Target: zinc transport system ATP-binding protein, Bacteroidota/Chlorobiota group: MNAVEVKNLSLSYGDIKVLENLNFNIPENSFVSIVGPNGAGKTTLMKILLGLIKDYSGEIKIFDKHPDEIDPHLIGYVPQIKTMDRNFPALSIELVASGLLRKWPWSVKGYDKENSIKALEMVKAEHLAYRPITELSGGELQRVCLARSIVRNPKLVVLDEPATGIDAIGEADLYNLLEAYQNKSNATVLMITHDWHVAHHHSDYVLLLNRKQVSFGHPEEALSEQNLRTAFGHIGHEHKVRMN
Starting binder, a 71-residue minibinder: MSKRKYDKKAVKKKFKKALKKAKELKKEGKNVVLPVIEELGGNPVAIDLTLGEFKDNDQIIEFLEDIIKNL

Structure prediction before any mutation:
């Protein structure tokens, strides 16, 4: 059974080709990474899968449904915390509870409180419940965002560069928590990352992407030296052309 | 301790700008969600919009109005 099926997926904006003819399937209950350089189309692919971008060609199914038809309860999302604007008056528990509601929870009580605390407990962050997000470390904020993403017990968790902005210990804890959630709920994990070493270590499958599909498969094969060179070019000669 | 440290005027201004953009796009019959997410620029509220919970442009506008009212 596949959580995600992608056939002949392409997207262009005028003459700029963003994604070219992607074809891959993500099995249910797997850990899958999308790996590639900045500008490879990783975030665009994520937005297409989340139903935010609709003007692509090709076919996409998520749990056998079109992205526009999927029950949002099935999907959890962890944004890149480094880009998160903390200048918003949110307590950790409010951020978690917002994952249960279609409105911002200015007061978290009853069932919403119970479920939000349980989600925080799952990520060992219940002690942060009443802490403003402005006071959290990167690793603490990441745990709170993970709690938010799992509070509705999703079957697909999508993470955008989840290790960026946290230290090595926090990163290891993140992957341990994801694995624990995946084992408990039979969830599928889809992680966007530029770190192919992390992808190699944690993933069942890897999509190596640079606008085109360079490879898809088990990490040993998908992240071969040849495939990495194709996707990243001569990154070891890291004198890339300066952008204005 | 119940008071939260943040730049209230700057936050309200950002949400008011997002609301104005949403209303303009709705008038043009255009998709509202992605431009609003971009205008909010990493605000935690934008996570809810990303998950597609709001299928109606009016629901998004109502949501933004509620945020502004309670800030």
């Amino acid at each position: 059974m596949n959580a995600v099926e992608v056939k002949n997926l392409s997207l262009s904006y005028g003459d700029i080709k963003v994604l070219e003819n992607l074809n891959f399937n993500i099995p249910e209950n797997s850990f899958v990474s999308i790996v590639g350089p900045n500008g490879a189309g990783k975030t665009t692919l994520m937005k297409i899968l989340l139903g935010l971008i609709k003007d692509y060609s090709g076919e996409i199914k998520i749990f056998d449904k079109h992205p526009d038809e999927i029950d949002p309860h099935l999907i959890g999302y962890v944004p890149q915390i480094k880009t998160m604007d903390r200048n918003f008056p949110a307590l950790s528990i409010e951020l978690v509870a917002s994952g249960l509601l279609r409105k911002w929870p200015w007061s978290v009580k009853g069932y919403d409180k119970e479920n939000s605390i349980k989600a925080l407990e799952m990520v060992k962050a219940e002690h942060l419940a009443y802490r403003p997000i402005t006071e959290l470390s990167g690793g603490e904020l990441q745990r709170v965002c993970l709690a938010r993403s799992i509070v509705r017990n999703p079957k697909l968790v999508v993470l955008d560069e989840p290790a960026t902005g946290i230290d090595a210990i926090g990163e290891a804890d993140l992957y341990n928590l994801l694995e624990a959630y995946q084992n408990k709920s039979n969830a599928t994990v889809l992680m966007i990352t530029h770190d192919w070493h992390v992808a190699h270590h944690h993933s069942d499958y890897v999509l190596l992407l640079n606008r085109k599909q360079v490879s898809f498969g088990h990490p040993e094969e998908a992240l071969s030296e040849q495939n990495l060179r194709t996707a990243f070019g001569h990154i070891g000669h890291e004198h890339k052309v300066r952008m204005n | 301790m119940s008071k939260r440290k943040y730049d209230k005027k700057a936050v309200k201004k950002k949400f008011k700008k997002a609301l104005k953009k949403a209303k303009e796009l709705k008038k043009e019959g255009k998709n509202v969600v992605l431009p609003v997410i971009e205008e909010l620029g990493g605000n935690p509220v934008a996570i809810d919009l990303t998950l597609g919970e709001f299928k109606d442009n009016d629901q998004i506008i109502e949501f933004l109005e509620d945020i502004i009212k309670n800030l």

Every structure and every binding outcome described here comes from a structure prediction model, and none has been measured.

## Round 1: V11L, V45I and E53F

Predicted engagement of the target by the V11L, V45I and E53F variant wanes, so the starting binder remains the running best. In helix 1, V11 rests on the target's N87, while L11 moves to F88. In helix 3, I45 keeps V45's contacts with F88 and W104. The clearest change is in the loop after helix 3: E53 touches P72 and R102 and forms a salt bridge with R152, and F53 keeps only the first two. Losing that charge pairing may contribute, but the three edits can't be separated. The binder's N43 also loses F88.

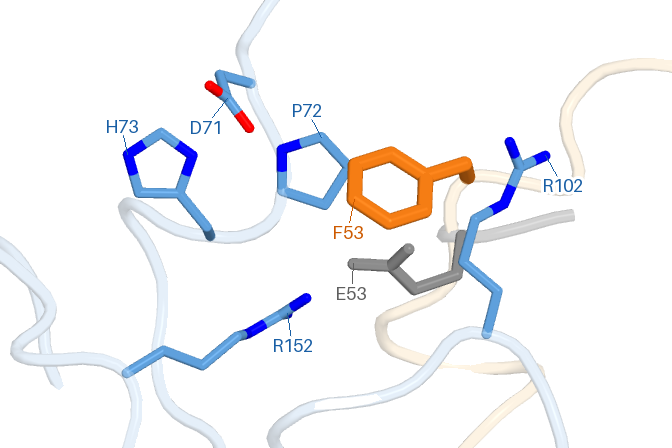
The E53F site, with the old side chain in gray, the new one in orange and target residues including P72, R102 and R152 in blue. Only one of the repeated predictions is pictured each time, with dashes for its possible hydrogen bonds; the text goes by what most predictions agree on, which may be fewer bonds.

## Round 2: P44I, D48Q and F54H

With P44I, D48Q and F54H on this binder, the model has it binding the target much more loosely, and none of the three is kept. P44, in helix 3, sits against the target's M84 and F88; I44 trades M84 for W104. D48, one turn further on, contacts S98 and pairs with R148, whereas Q48 makes only glancing contact with S98, G99 and L101. F54, in the following loop, covers R102, and H54 reaches nothing steadily. An uncharged glutamine can't replace the salt bridge to R148, which is probably part of the cost, though no edit is isolated.

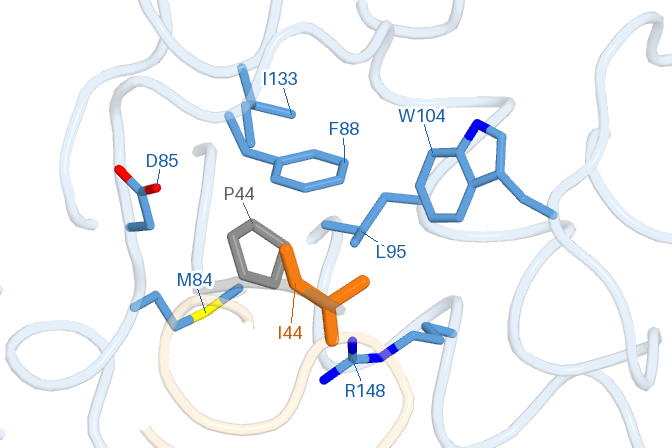
The P44I site, drawn with target residues including M84, F88, W104 and R148.

## Round 3: D48H

In comparison to the running best, the binder carrying D48H shows a predicted loss of affinity for the target, and the starting binder stands. This time the helix 3 position is tested alone. D48's contact with S98 and salt bridge with R148 give way to hydrogen bonds from H48 to the backbones of S98 and L101, plus packing against R102. Histidine, which is mostly neutral, is a poorer partner for an arginine than aspartate, and that may outweigh the new bonds here. Elsewhere, the binder's I37 and T50 both lose the target's L52.

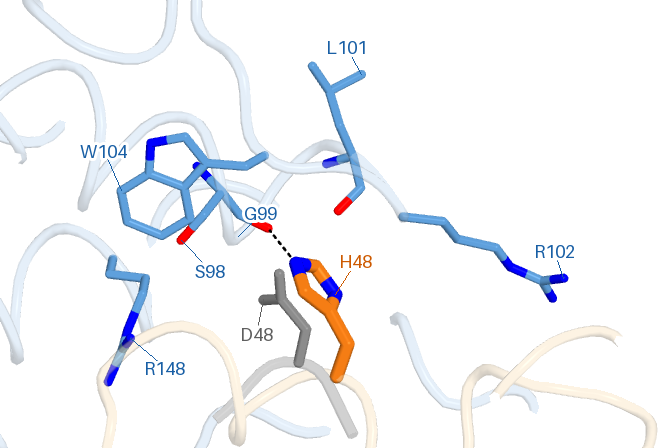
The D48H site, drawn with target residues including S98, L101, R102 and R148.

## Round 4: L71F

Predicted engagement of the target by the L71F variant wanes, and the edit is dropped. L71 is the binder's last residue, and it lies against the target's P89. The larger F71 turns to F88 and W106 instead. Meanwhile F63 and I67, both in helix 4, lose their contacts with W104. The extra bulk at the chain end may disturb how that helix sits, so a new aromatic contact doesn't necessarily add to the old ones.

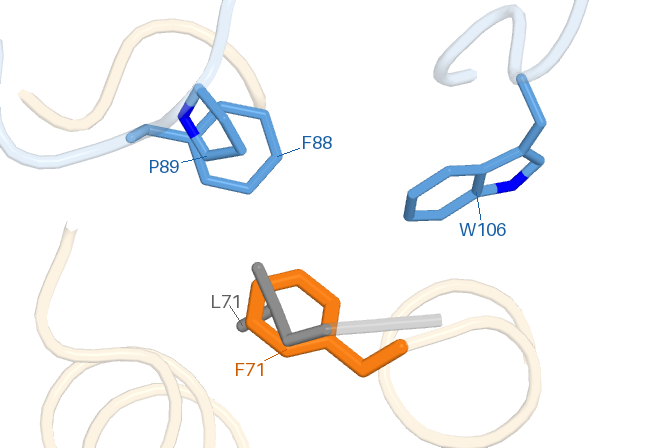
The L71F site, drawn with target residues F88, P89 and W106.

## Round 5: Y6S

With Y6S on this binder, the model has it binding the target more loosely, so Y6 stays. Y6 sits in the N-terminal loop, where its ring covers the target's N87 and P89. S6 has no steady contact at all. V11 picks up P89, but R4 loses L91, I37 loses L52 and F63 loses W104. Serine is probably just too small to fill the space the tyrosine ring occupies.

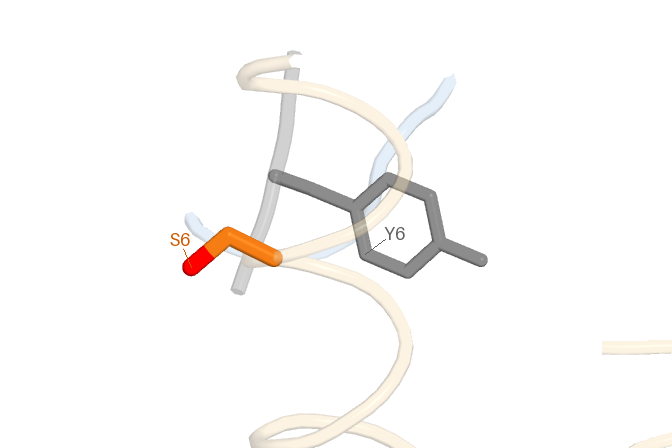
The Y6S site, with the old binder laid onto the new pose and no target residue close enough to be drawn.

## Round 6: R4M, G52F and E53Y

In comparison to the running best, the binder carrying R4M, G52F and E53Y shows no real change in predicted affinity for the target, and the starting binder is retained. R4, in the N-terminal loop, does three things: it packs against P89 and L91, hydrogen-bonds to the backbone of P89 and forms a salt bridge with E94. M4 gives up both polar links but packs more widely, over P89, A90, L91 and P132. In the loop after helix 3, F52 gains L101, R102 and R152, while Y53 keeps only R102. Gains and losses may roughly cancel, though the contacts can't show which edit does what.

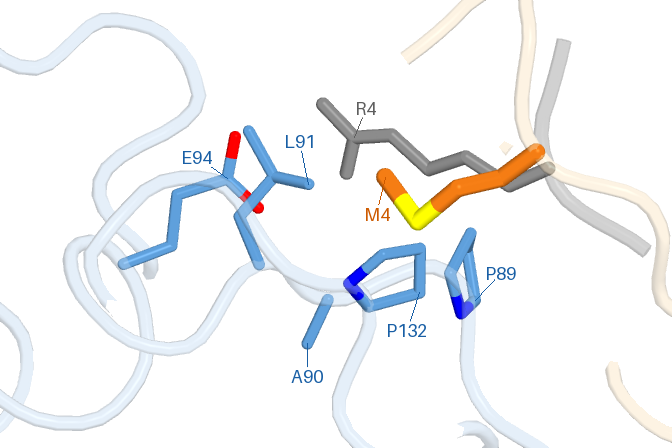
The R4M site, drawn with target residues P89, A90, L91, E94 and P132.

## Round 7: R4I

Predicted engagement of the target by the R4I variant persists essentially unchanged, and the running best remains the starting binder. With this edit alone, the trade at position 4 is easier to read. I4 loses the hydrogen bond to P89 and the salt bridge with E94, and it packs against P89, A90, L91 and P132. The likely inference is that greasy contact in this pocket roughly makes up for the lost charge and polarity.

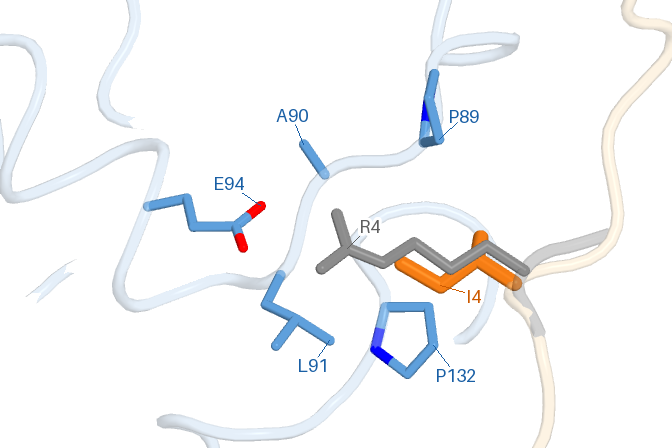
The R4I site, drawn with target residues P89, A90, L91, E94 and P132.

## Round 8: Y6Q

With Y6Q on this binder, the model has it binding the target more loosely, and Y6 is kept again. Glutamine is longer than serine, yet Q6 also fails to hold any steady contact where Y6 covered N87 and P89. The neighboring R4 suffers too, losing its hydrogen bond to P89, its packing on L91 and its salt bridge with E94. Side-chain length alone doesn't seem to replace an aromatic ring here.

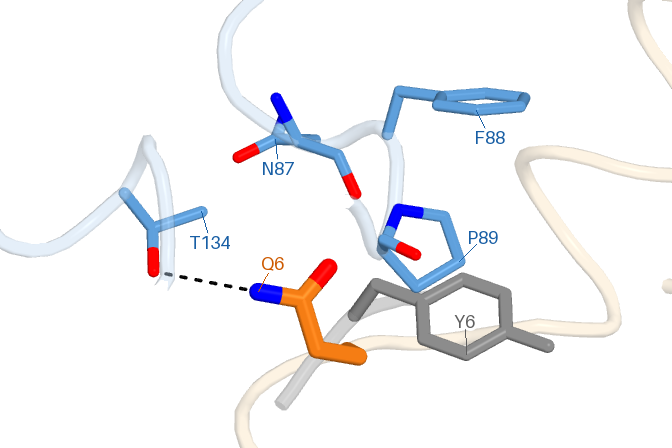
The Y6Q site, drawn with target residues N87, F88, P89 and T134.

## Round 9: R4Y, D48H and G52N

In comparison to the running best, the binder carrying R4Y, D48H and G52N shows a predicted gain in affinity for the target, and all three edits are carried forward. Y4 keeps R4's hydrogen bond to the backbone of P89 and packs over P89, A90, L91 and P132, giving up only the salt bridge with E94. H48 again loses the pairing with R148, but contacts S98 and R102 and hydrogen-bonds to the backbone of L101. The binder's N52 now rests on the target's L52, where G52 had little contact. Tyrosine can pack and hydrogen-bond at once, which may help. D48H alone was predicted to cost affinity, so any benefit it brings here would depend on its companions.

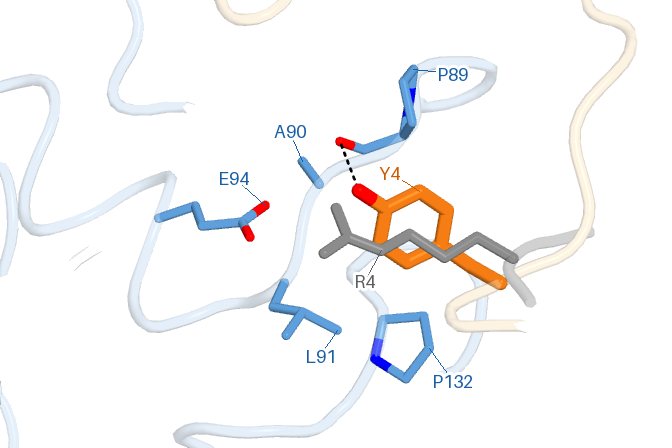
The R4Y site, drawn with target residues P89, A90, L91, E94 and P132.

## Round 10: K3Q, P44K and L71Y

Predicted engagement of the target by the K3Q, P44K and L71Y variant wanes sharply, and the running best keeps K3, P44 and L71. The model settles on no reliable placement for this variant, so its new contacts can't be read. Before the edits, K3 touches nothing steadily, P44 packs against F88 and W104 while its backbone hydrogen-bonds to R148, and L71 lies on P89. A charged lysine in place of P44, facing two aromatic rings, is a plausible contributor, but the three edits are not separated.

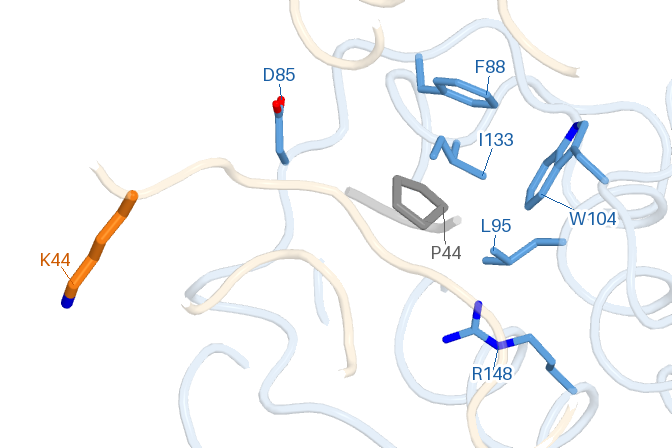
The P44K site, with the variant laid onto the earlier design's pose and target residues including F88, W104 and R148.

## Round 11: Y6N

With Y6N on this binder, the model has it binding the target more loosely, and Y6 stays. In the running best Y6 packs on P89, and N6 finds no steady contact. T50 gains the target's L52, while I67 loses F88. Serine, glutamine and asparagine have now all failed to hold the surface that tyrosine covers, which again points to the missing ring.

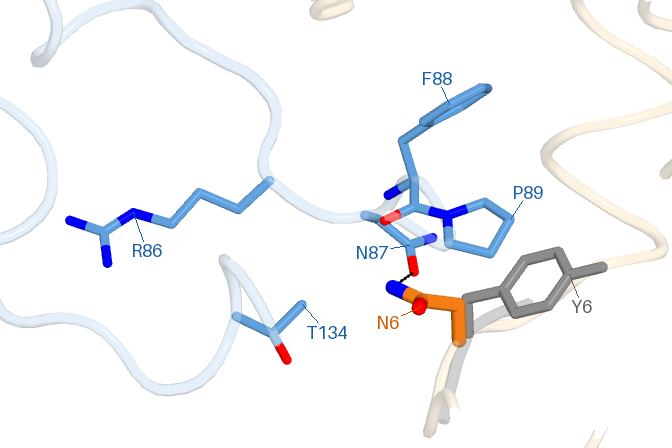
The Y6N site, drawn with target residues including N87, F88 and P89.

## Round 12: Y4K, E53I and N70T

In comparison to the running best, the binder carrying Y4K, E53I and N70T shows a predicted loss of affinity for the target, and none of the edits is adopted. Y4's hydrogen bond and its packing over P89, A90, L91 and P132 all vanish, and K4 makes no steady contact. I53 holds R102 but loses E53's contact with P72 and its backbone hydrogen bond to R102. T70, in helix 4, still packs on W106. The emptied pocket at position 4 is the largest visible loss, though it isn't tested alone.

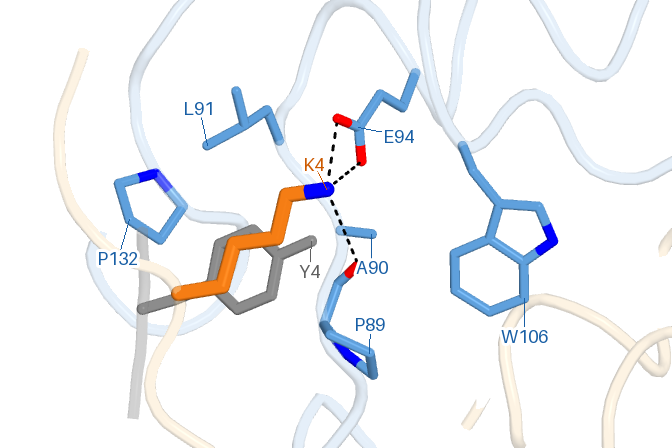
The Y4K site, drawn with target residues including P89, A90, L91, E94 and P132.

## Round 13: P44Y

Predicted engagement of the target by the P44Y variant wanes, and P44 is retained. Y44 reaches M84, D85, R86, L95, I133 and L141, but gives up F88, W104 and the backbone hydrogen bond to R148. L34 also loses L52, and N43 loses F88. More contacts don't bring a better prediction here; the large ring may simply be too big for the place the compact proline fills.

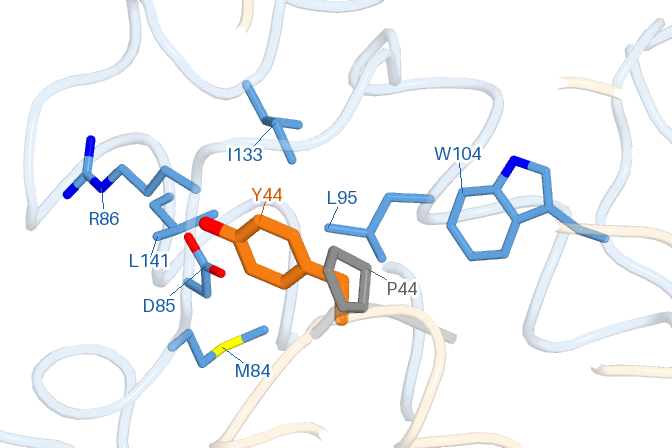
The P44Y site, drawn with target residues including M84, D85, L95, W104 and I133.

## Round 14: N52P

With N52P on this binder, the model has it binding the target much more loosely, so N52 stays. P52 swaps the target's L52 for P72. Next door, E53 loses its backbone hydrogen bond to R102, and in helix 4 D66 loses its hydrogen bond to W106. Proline is rigid, and it may force this loop into a shape that suits the interface poorly.

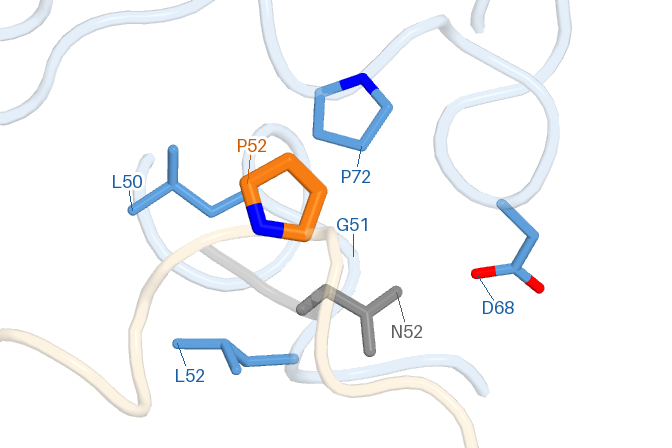
The N52P site, drawn with target residues including L50, L52 and P72.

## Round 15: K5N

In comparison to the running best, the binder carrying K5N shows a predicted gain in affinity for the target, and N5 is carried forward with Y4, H48 and N52. Position 5 lies in the N-terminal loop between two contacting residues, but neither K5 nor N5 steadily touches the target. The contacts don't explain the gain.

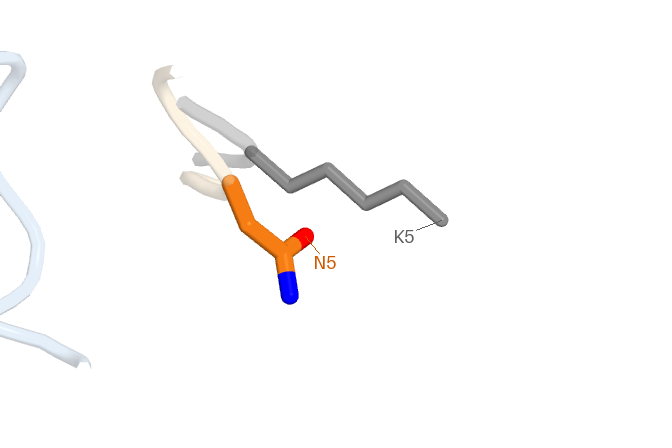
The K5N site, with no target residue close enough to be drawn.

## Round 16: Y4M, E53D and F63Y

Predicted engagement of the target by the Y4M, E53D and F63Y variant wanes, and all three edits are left out. Y4 now packs on P89, A90 and L91 and hydrogen-bonds to E94; M4 packs on P89, A90 and P132 without that bond. D53 gains P72 and a backbone hydrogen bond to R102, and Y63, in helix 4, adds W104 to K103. Methionine can't supply tyrosine's polar contact, which may matter, but the edits came together.

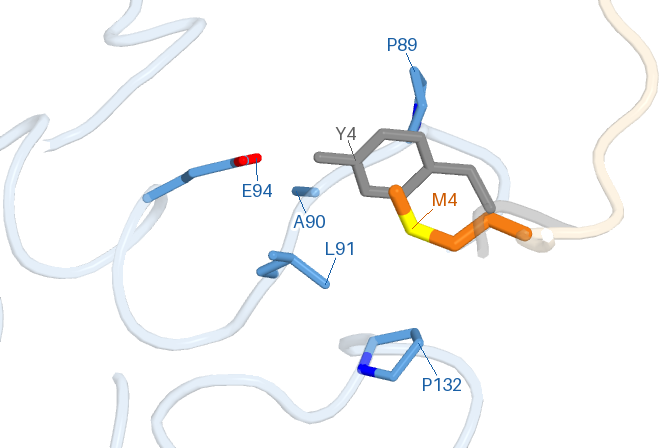
The Y4M site, drawn with target residues P89, A90, L91, E94 and P132.

## Round 17: V45I, L51S and E53G

With V45I, L51S and E53G on this binder, the model has it binding the target about as well as the running best, which therefore stands. I45 keeps F88 and W104. S51 loses I75 but keeps Y77, and adds a hydrogen bond to R148 and a backbone one to R152. G53 makes a backbone hydrogen bond to R102. New polar contacts may offset the lost greasy one, though only as a group.

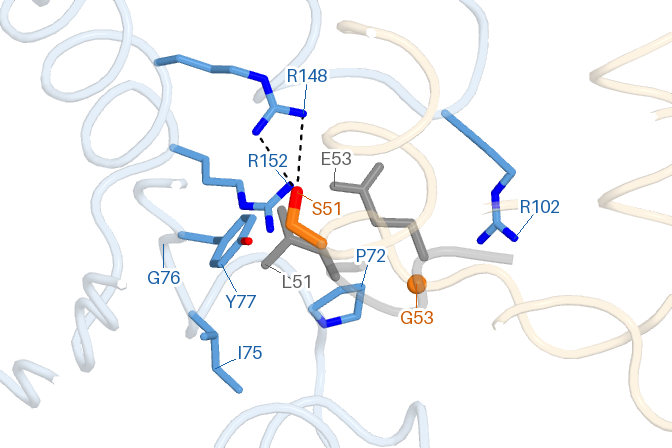
The L51S and E53G sites, drawn with target residues including I75, Y77, R102, R148 and R152.

## The final binder

The overall best is the starting binder with R4Y, K5N, D48H and G52N, predicted to bind far more tightly than the start.

Final binder: MSKYNYDKKAVKKKFKKALKKAKELKKEGKNVVLPVIEELGGNPVAIHLTLNEFKDNDQIIEFLEDIIKNL

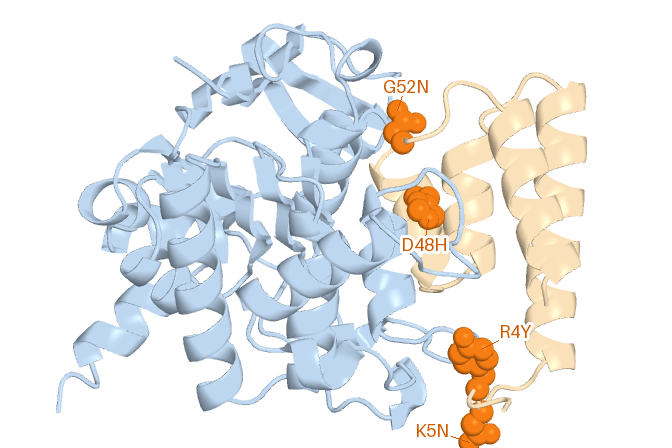
The whole final complex, with the target in pale blue, the binder in pale orange and the side chains that differ from the start as orange spheres.

## What this target wants from a binder

The predictions favor an aromatic N-terminal loop. Y6 should stay, since three polar replacements each cost predicted affinity. At position 4, tyrosine sits in the best design; isoleucine alone merely matches arginine, and lysine appears only in a losing group.

Around the target's F88 and W104, they favor compact, greasy side chains. P44 is best left alone: tyrosine alone hurts, and isoleucine and lysine appear in groups that fare much worse. V45 seems to tolerate isoleucine in one group, but not clearly. L71 is preferred over phenylalanine at the chain end. V33, L34 and I37 cover the target's L52, and K14 pairs with D85; these are untested but worth preserving.

In the loop after helix 3, asparagine at 52 is part of a winning group, and proline there is to be avoided. Position 53 has no clear preference. H48 is favored only alongside Y4 and N52, since D48H alone loses. N5 is favored too, for reasons the contacts don't reveal.